# A nanobody against an actinomycete excisionase family protein

The binder covers a short strand, its adjoining loops and neighbouring helices on the target, an excisionase family DNA binding protein from Actinomycetes. Every structure and outcome here is a prediction, with no measurement behind it.

Target sequence: MTESEKRNTISVTRNTTLPPWLSPRELADHLGLPIQTVYRWNTTGDGPAMAKIGRHVRYRREDVDAWLTARVRSAAA

Starting nanobody: QVQLQESGGGLVQAGSSLRLACAATGSISNILLMGWYRQAPGKQRGMVAIILQGFMEAYADSVKGRFTISRDNAKNTVYLQMNSLKPEDTATYYCHAASVGPFGRGGGAIHYWGQGTQVTVSS

Predicted complex (target, then binder):
């Protein structure tokens, strides 16, 4: 498709596989962010989708990957 | 506030290599990703490469396989290794950072830009 060809086509590569489930601490460590930033997301809803398993918040790898990919693609646009 | 300082630009012949560096200073704890953009005269600024903590990378298709982005977390510095340079790579290259700030607007990122470094590739 020439005229509607993808503007600024990009390739996204993952060099590391996340664990299937992440605690808030694990997420903060992997993202290189302060833990307080991840805890704030529990209130603001600004982070990856979260799951409550009992009293604990956990993040599924698929939801973290989707969230990160969206951030990278938004930055690329 | 985050300050970004680019270095490593210059004038080279086609087929040569250059390595750009971008050092981040200031309130850097909430930087989620960093990257390189370029703008040639008469063109819009476009993404070249993005890195998120060294495990997720994105490249414009025009530079994939020739350019490599990397990050030194101890120095808060991002590098762009540019190999097999072509005249069409001539542009001002800008460093970019996006943060997830405690005062971010409804999940929005705060974007920071460097002043740019010139890369000129002669045929």
């Amino acid at each position: 498709m020439t005229e509607s060809e993808k503007r600024n086509t990009i390739s996204v590569t993952r060099n590391t596989t996340l664990p299937p489930w992440l605690s808030p601490r694990e997420l903060a460590d992997h993202l290189g962010l302060p833990i307080q930033t991840v805890y704030r997301w529990n209130t603001t809803g600004d982070g990856p989708a979260m799951a409550k398993i009992g009293r604990h918040v956990r993040y599924r790898r698929e939801d973290v990957d989707a969230w990160l990919t969206a951030r990278v693609r938004s930055a690329a646009a | 506030q985050v300050q970004l300082q680019e270095s490593g630009g210059g004038l080279v012949q086609a087929g040569s290599s250059l390595r750009l560096a971008c050092a981040a200073t200031g309130s850097i704890s909430n930087i989620l990703l960093m990257g390189w953009y370029r703008q040639a005269p008469g063109k819009q600024r476009g993404m070249v490469a993005i890195i998120l903590q060294g495990f997720m990378e994105a490249y414009a298709d025009s530079v994939k396989g020739r350019f490599t982005i990397s990050r030194d977390n101890a120095k808060n510095t991002v590098y762009l290794q540019m190999n097999s340079l072509k005249p069409e790579d001539t542009a001002t290259y800008y460093c970019h950072a996006a943060s997830v700030g405690p005062f971010g607007r409804g999940g929005g990122a705060i974007h920071y830009w460097g002043q740019g470094t010139q890369v000129t590739v002669s045929s």

Numbering is sequential along each chain, not by an antibody scheme. All changes are in the binder. Each design is compared with the parent sequence, the best so far, and replaces it only by ranking better.

## The CDRs across the strand and helices

What happens when CDR2 takes F55L, A58I and Y59V together?

Result: Predicted affinity is much lower. Binder positions 55 and 59 keep their backbone hydrogen bonds to target N15 and S11, but L55 leaves target T16 and L68 for L18. Binder I58 adds target I10 and V72 to alanine's contact with V12. Crowding is possible, though no single change can be blamed.

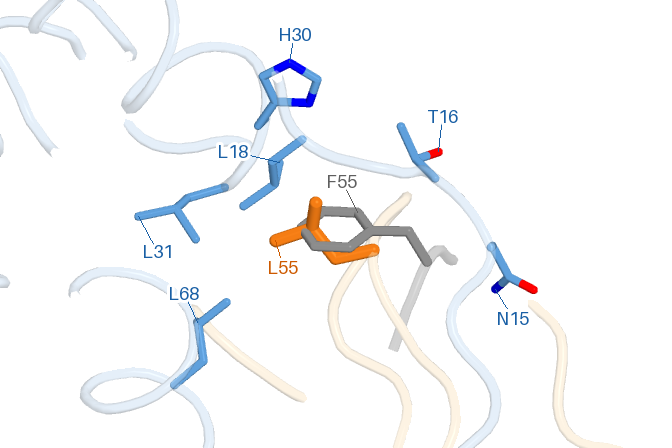
F55L near target N15, T16, L18 and L68, with the old side chain gray, the new one orange and target residues blue. In every panel, a dashed line is a polar contact in that particular model; the description keeps to bonds found in a majority of the models.

How does a design with N30D and L32F in CDR1 and V100I in CDR3 fare?

Result: It ranks far worse, and its position on the target is uncertain. In the parent, N30 hydrogen-bonds to target T37, L32 rests against target W67 and R71, and V100 meets target L33 and W41. Added charge or bulk could disturb any of these.

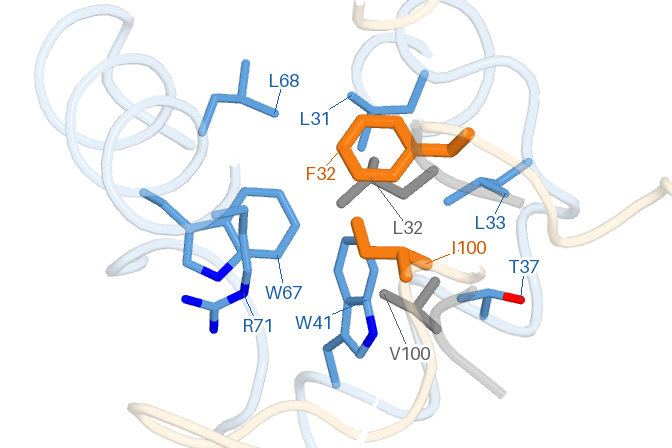
L32F and V100I with target L33, W41, W67 and R71.

What follows from Q53S, F55G and M56S in CDR2?

Result: The changes are predicted to destabilize the complex greatly, and no reliable binding geometry emerges. The parent's Q53 hydrogen-bonds to the backbone of target L31, while its F55 and M56 both cover target L68. Smaller residues probably leave this greasy patch uncovered.

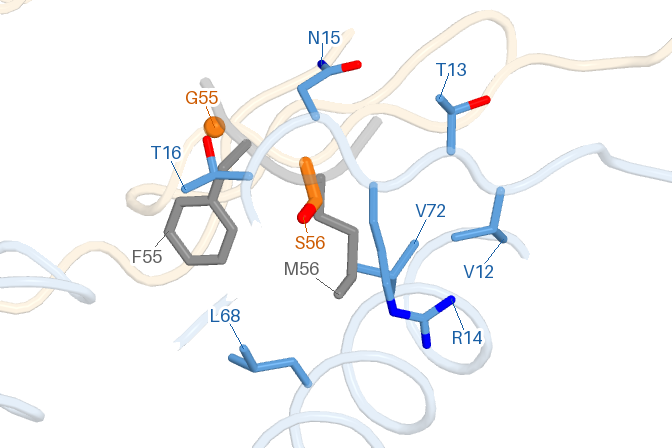
F55G and M56S, laid onto the parent's pose, near target V12, T16, L68 and V72.

## CDR2 beside the target strand, and the CDR3 loop

What is the effect of F55I in CDR2 with G104P and I110A in CDR3?

Result: The modelled interface improves, and this becomes the parent sequence. Binder I55 keeps the backbone bond to target N15 and the contact with L68, and touches H30 instead of T16. Binder G54 gains a backbone bond to target T16, while binder G107 loses one to target D46. Neither CDR3 position touches the target steadily, before or after, but this design cannot apportion the credit.

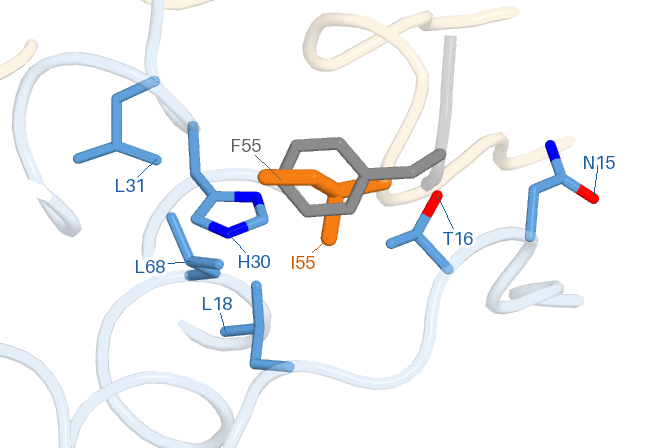
F55I among target N15, T16, H30 and L68.

Does E57T in CDR2 alter predicted affinity?

Result: Predicted affinity is higher, and T57 joins the parent sequence. Like glutamate, threonine pairs with the backbone of target T13 and hydrogen-bonds to target N15, so the contacts do not explain the gain. Threonine's preference for strand conformations may help.

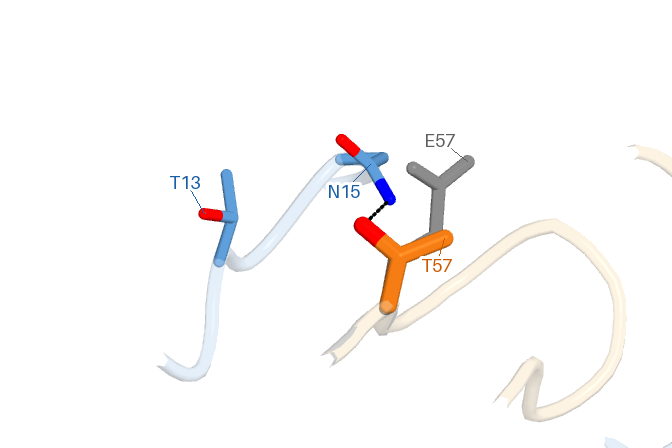
E57T beside target T13 and N15.

What does G106D do in CDR3?

Result: The design ranks about the same, so the parent stays. Neither glycine nor aspartate contacts the target steadily, which suggests the new charge has little to interact with.

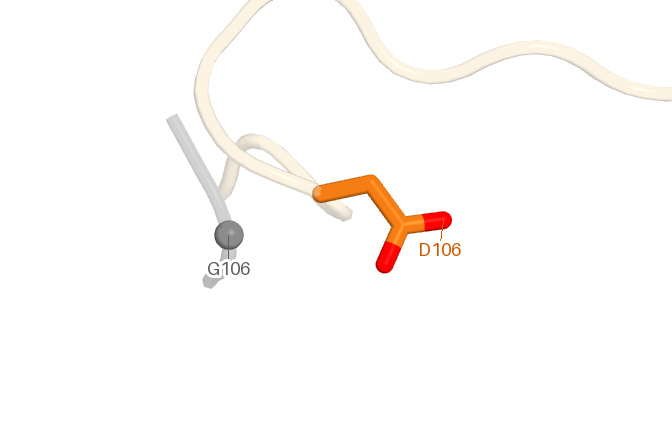
G106D, with the old binder laid onto the new pose and no target residue near enough to draw.

How does the complex respond to A58M in CDR2?

Result: The modelled interface deteriorates sharply. Methionine reaches past target V12 to I10, V72 and A76, but binder M47 loses target I10 and binder I55 loses target L68. The longer side chain seems to displace its neighbours.

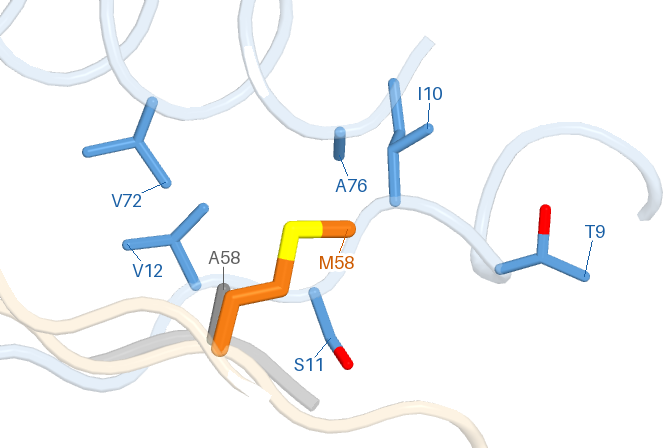
A58M among target I10, V12, V72 and A76.

What if I55F restores the original CDR2 residue?

Result: The design ranks far worse. The ring spreads over target T16, L18, H30 and L31, but gives up isoleucine's contact with L68 and its backbone bond to T16. This isolates position 55, where the compact, branched isoleucine appears to fit better.

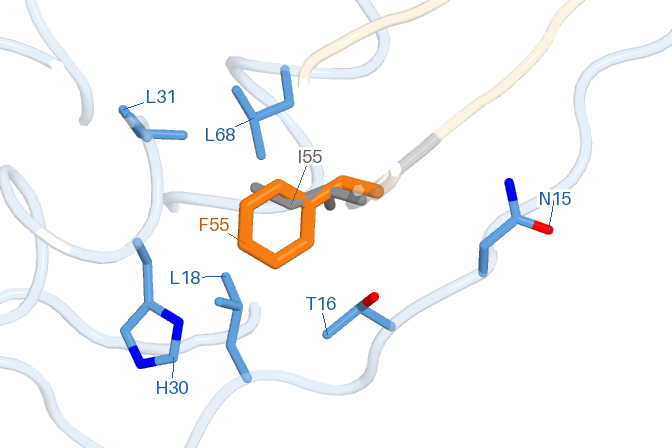
I55F with target T16, L18, H30, L31 and L68.

Where does A58L, in CDR2, rank?

Result: It ranks worse. Leucine adds target I10, S11 and V72 to the V12 contact, while binder Y59 and D61 lose hydrogen bonds to target S11. Extra bulk probably pries the paired strands apart.

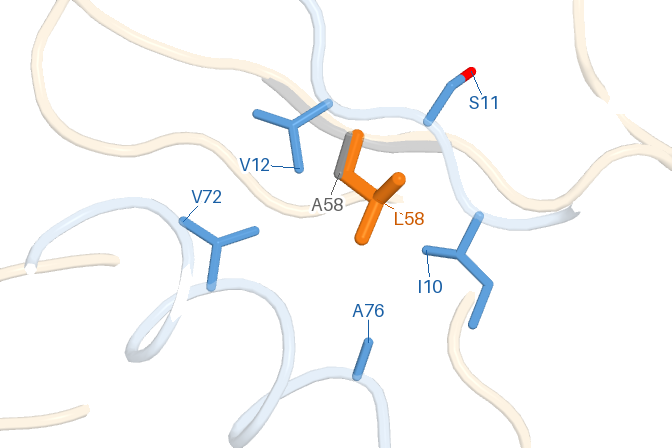
A58L near target I10, S11, V12 and V72.

## CDR3 and the contacts around the helices

What comes of A98L in CDR3?

Result: The change is predicted to stabilize the complex and is carried forward. Neither residue has a steady target contact. Elsewhere, binder N30 gains target P34, while binder L33 and L52 lose target A75 and V72, respectively. These shifts offer no clear explanation, though leucine might support the binder's own loops.

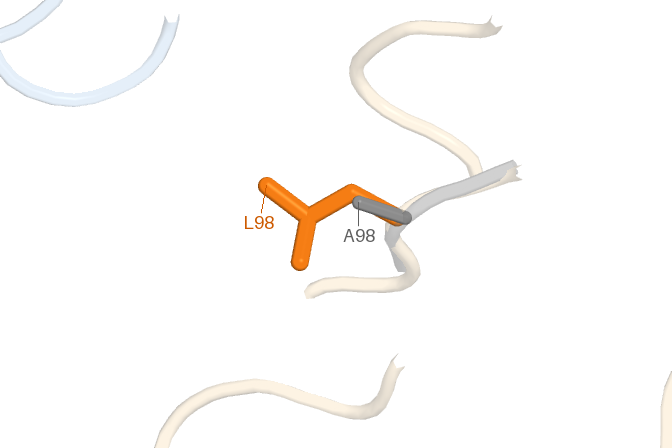
A98L, with no target residue close enough to draw.

How do L33P in CDR1 and A58G and Y59M in CDR2 fare together?

Result: Predicted affinity is far lower. Proline loses binder L33's contacts with target R71 and V72, and glycine gives up target V12, only grazing S11 and V72. Binder M59 keeps the backbone bond to target S11. Lost hydrophobic contact is a plausible cause, though the changes are not separated.

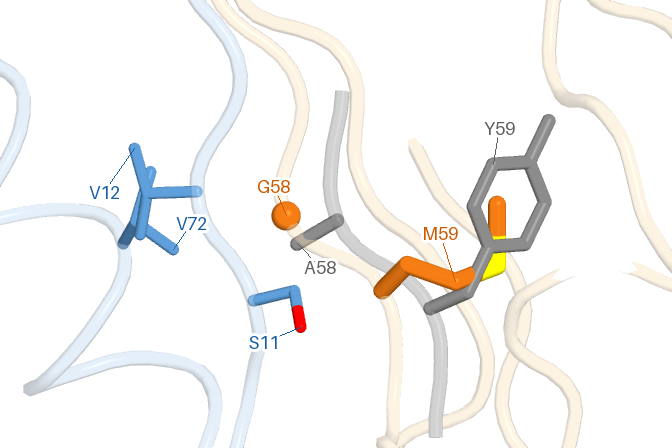
Y59M and A58G near target S11, V12 and V72.

What do Q53T and T57V in CDR2 do alongside G108Y in CDR3?

Result: The modelled interface deteriorates. Binder T53 loses glutamine's hydrogen bond to the backbone of target L31. Binder V57 still pairs with target T13 but has no hydroxyl to offer N15. Binder Y108 lies against target T44 and D46, where glycine only brushed D46, apparently without making up for the losses.

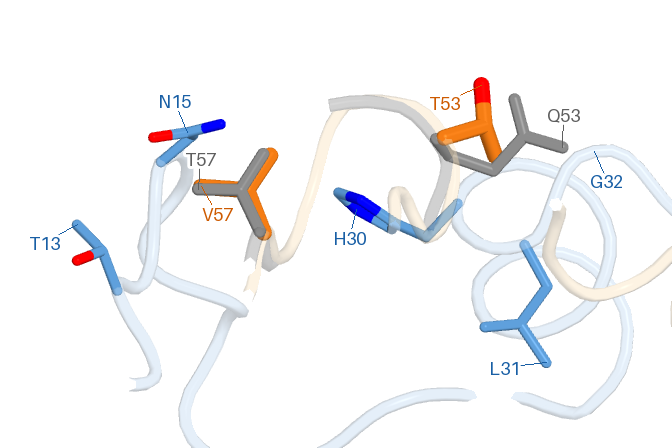
T57V and Q53T near target T13, N15 and L31.

What is predicted for L33R in CDR1?

Result: Predicted affinity is lower. Arginine replaces leucine's nonpolar contacts with target R71 and V72 by hydrogen bonds to their backbone and to S74. Binder Y37 also loses its bond to the backbone of target A75. Polar bonds seem a poor trade for hydrophobic cover here.

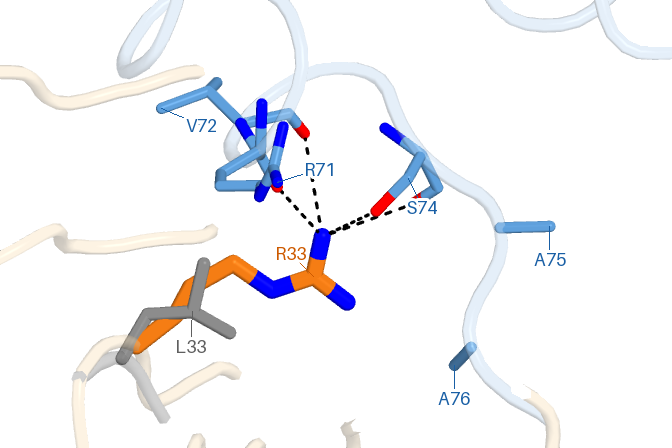
L33R beside target R71, V72, S74 and A75.

What happens with L33S, G54Y and P102I, one in each CDR?

Result: The design ranks far worse. Binder S33 loses target R71 and V72. Binder Y54 keeps the backbone bond to target T16, and position 102 still only skims target R40. The loss at position 33 may matter, as may removing a flexible glycine from the CDR2 turn.

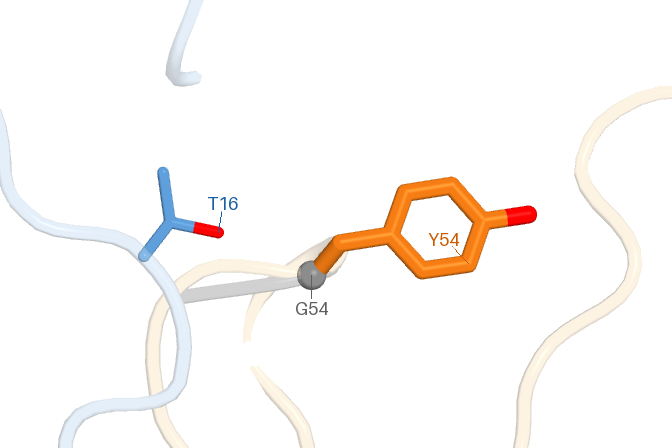
G54Y next to target T16.

How does S29T in CDR1 compare with the parent?

Result: Predicted affinity is essentially unchanged, and the parent is retained. Both residues lightly brush target G32, L33 and P34, so the added methyl group probably buries little.

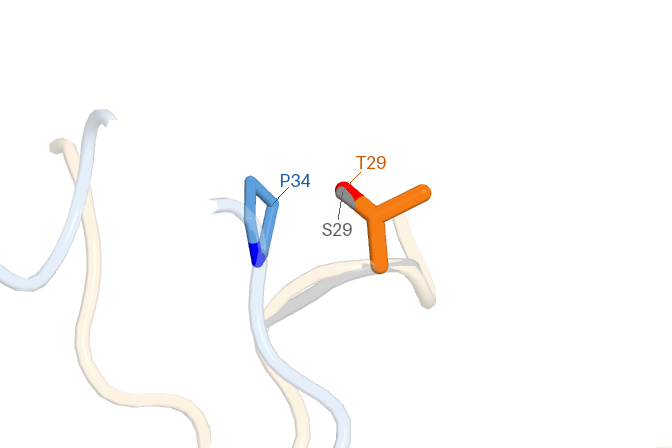
S29T near target P34.

## The nonpolar surface from V12 to W67 and L68

What does L32D in CDR1 do to the complex?

Result: It is predicted to destabilize the complex severely, and the binder cannot be placed reliably. The parent's leucine nestles among target L31, W67 and R71. Despite the nearby arginine, burying a carboxylate in this largely nonpolar site is probably costly.

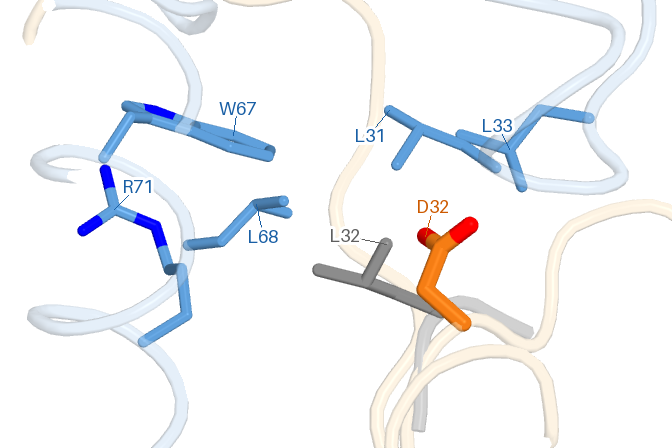
L32D, laid onto the parent's pose, among target L31, W67 and R71.

How does A58Y in CDR2 fare?

Result: Predicted affinity is much lower. Tyrosine adds target I10 and V72 to V12, but binder I50 loses target A75 and A76, and binder Q53 loses its hydrogen bond to target L31. As with methionine and leucine, a larger residue seems to gain contacts at the expense of others.

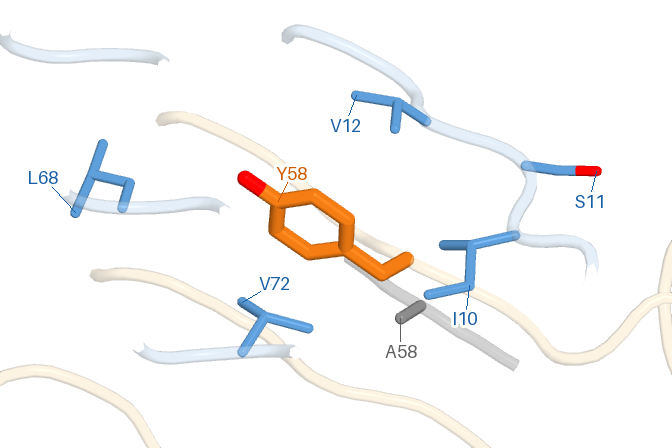
A58Y among target I10, V12 and V72.

What follows from L32Q in CDR1 with P102S and F103M in CDR3?

Result: The design ranks far worse, with no dependable placement on the target. In the parent, P102 only grazes target R40 and F103 has no steady contact. Removing the leucine from target L31 and W67 is the likeliest cause, although CDR3 may contribute.

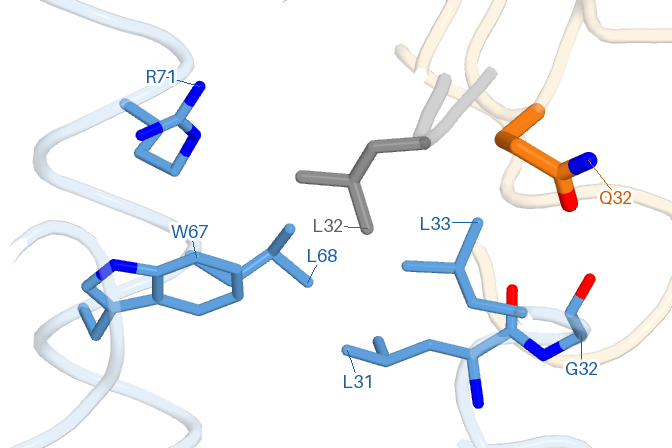
L32Q near target L31, W67 and R71.

What is the effect of M56D in CDR2?

Result: The modelled interface deteriorates greatly. Aspartate forms a salt bridge with target R14 and a hydrogen bond to the backbone of N15, but abandons methionine's contacts with target L68 and T69. Binder L33 also loses target V72. The ion pair apparently cannot repay the lost nonpolar contact.

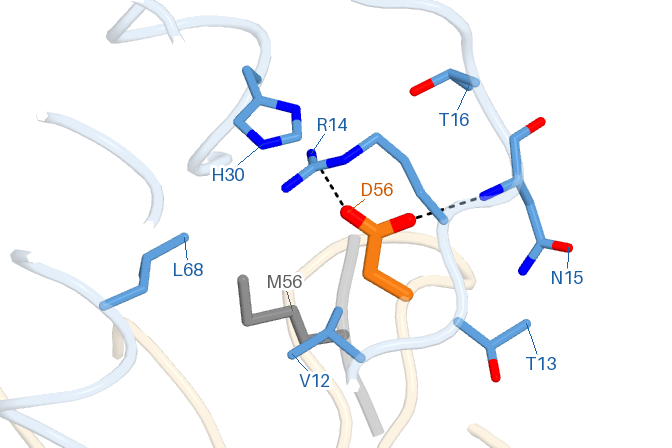
M56D near target R14, N15 and L68.

## The whole interface

The best design carries F55I, E57T, A98L, G104P and I110A. It ranks far better than the start, and its interface is predicted with confidence.

Final sequence: QVQLQESGGGLVQAGSSLRLACAATGSISNILLMGWYRQAPGKQRGMVAIILQGIMTAYADSVKGRFTISRDNAKNTVYLQMNSLKPEDTATYYCHALSVGPFPRGGGAAHYWGQGTQVTVSS

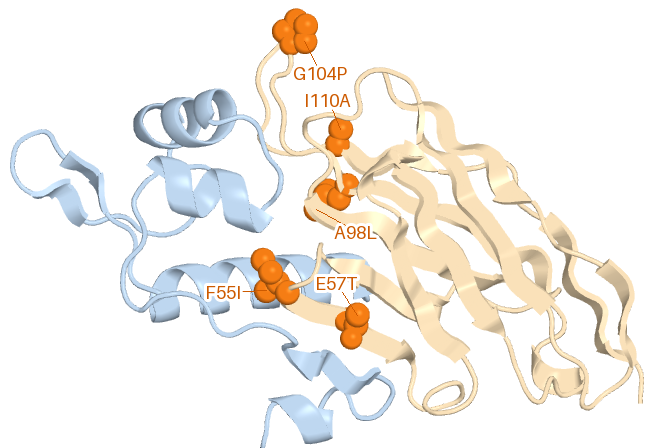
The final complex, with the target pale blue, the binder pale orange and the changed side chains as orange spheres.

The predictions favor a binder that pairs with the target's strand and covers the nonpolar helix surface beside it. Binder I55, T57, Y59 and D61 make backbone bonds to target N15, T13, S11 and T9, respectively. Threonine is favored at position 57, where it also hydrogen-bonds to target N15, and alanine at position 58, facing target V12.

On the helices, the predictions favor aliphatic side chains: binder L32 against target L31 and W67, binder L33 against target R71 and V72, and binder I55 and M56 over target L68. Binder Q53 and Y37 add hydrogen bonds to the target backbone. Leucine is preferred to alanine at binder position 98, despite having no steady target contact.

The changes to avoid, by these predictions, are bulk at binder position 58, phenylalanine in place of isoleucine at 55, and charge at 32, 33 or 56, even when it brings new hydrogen bonds or a salt bridge.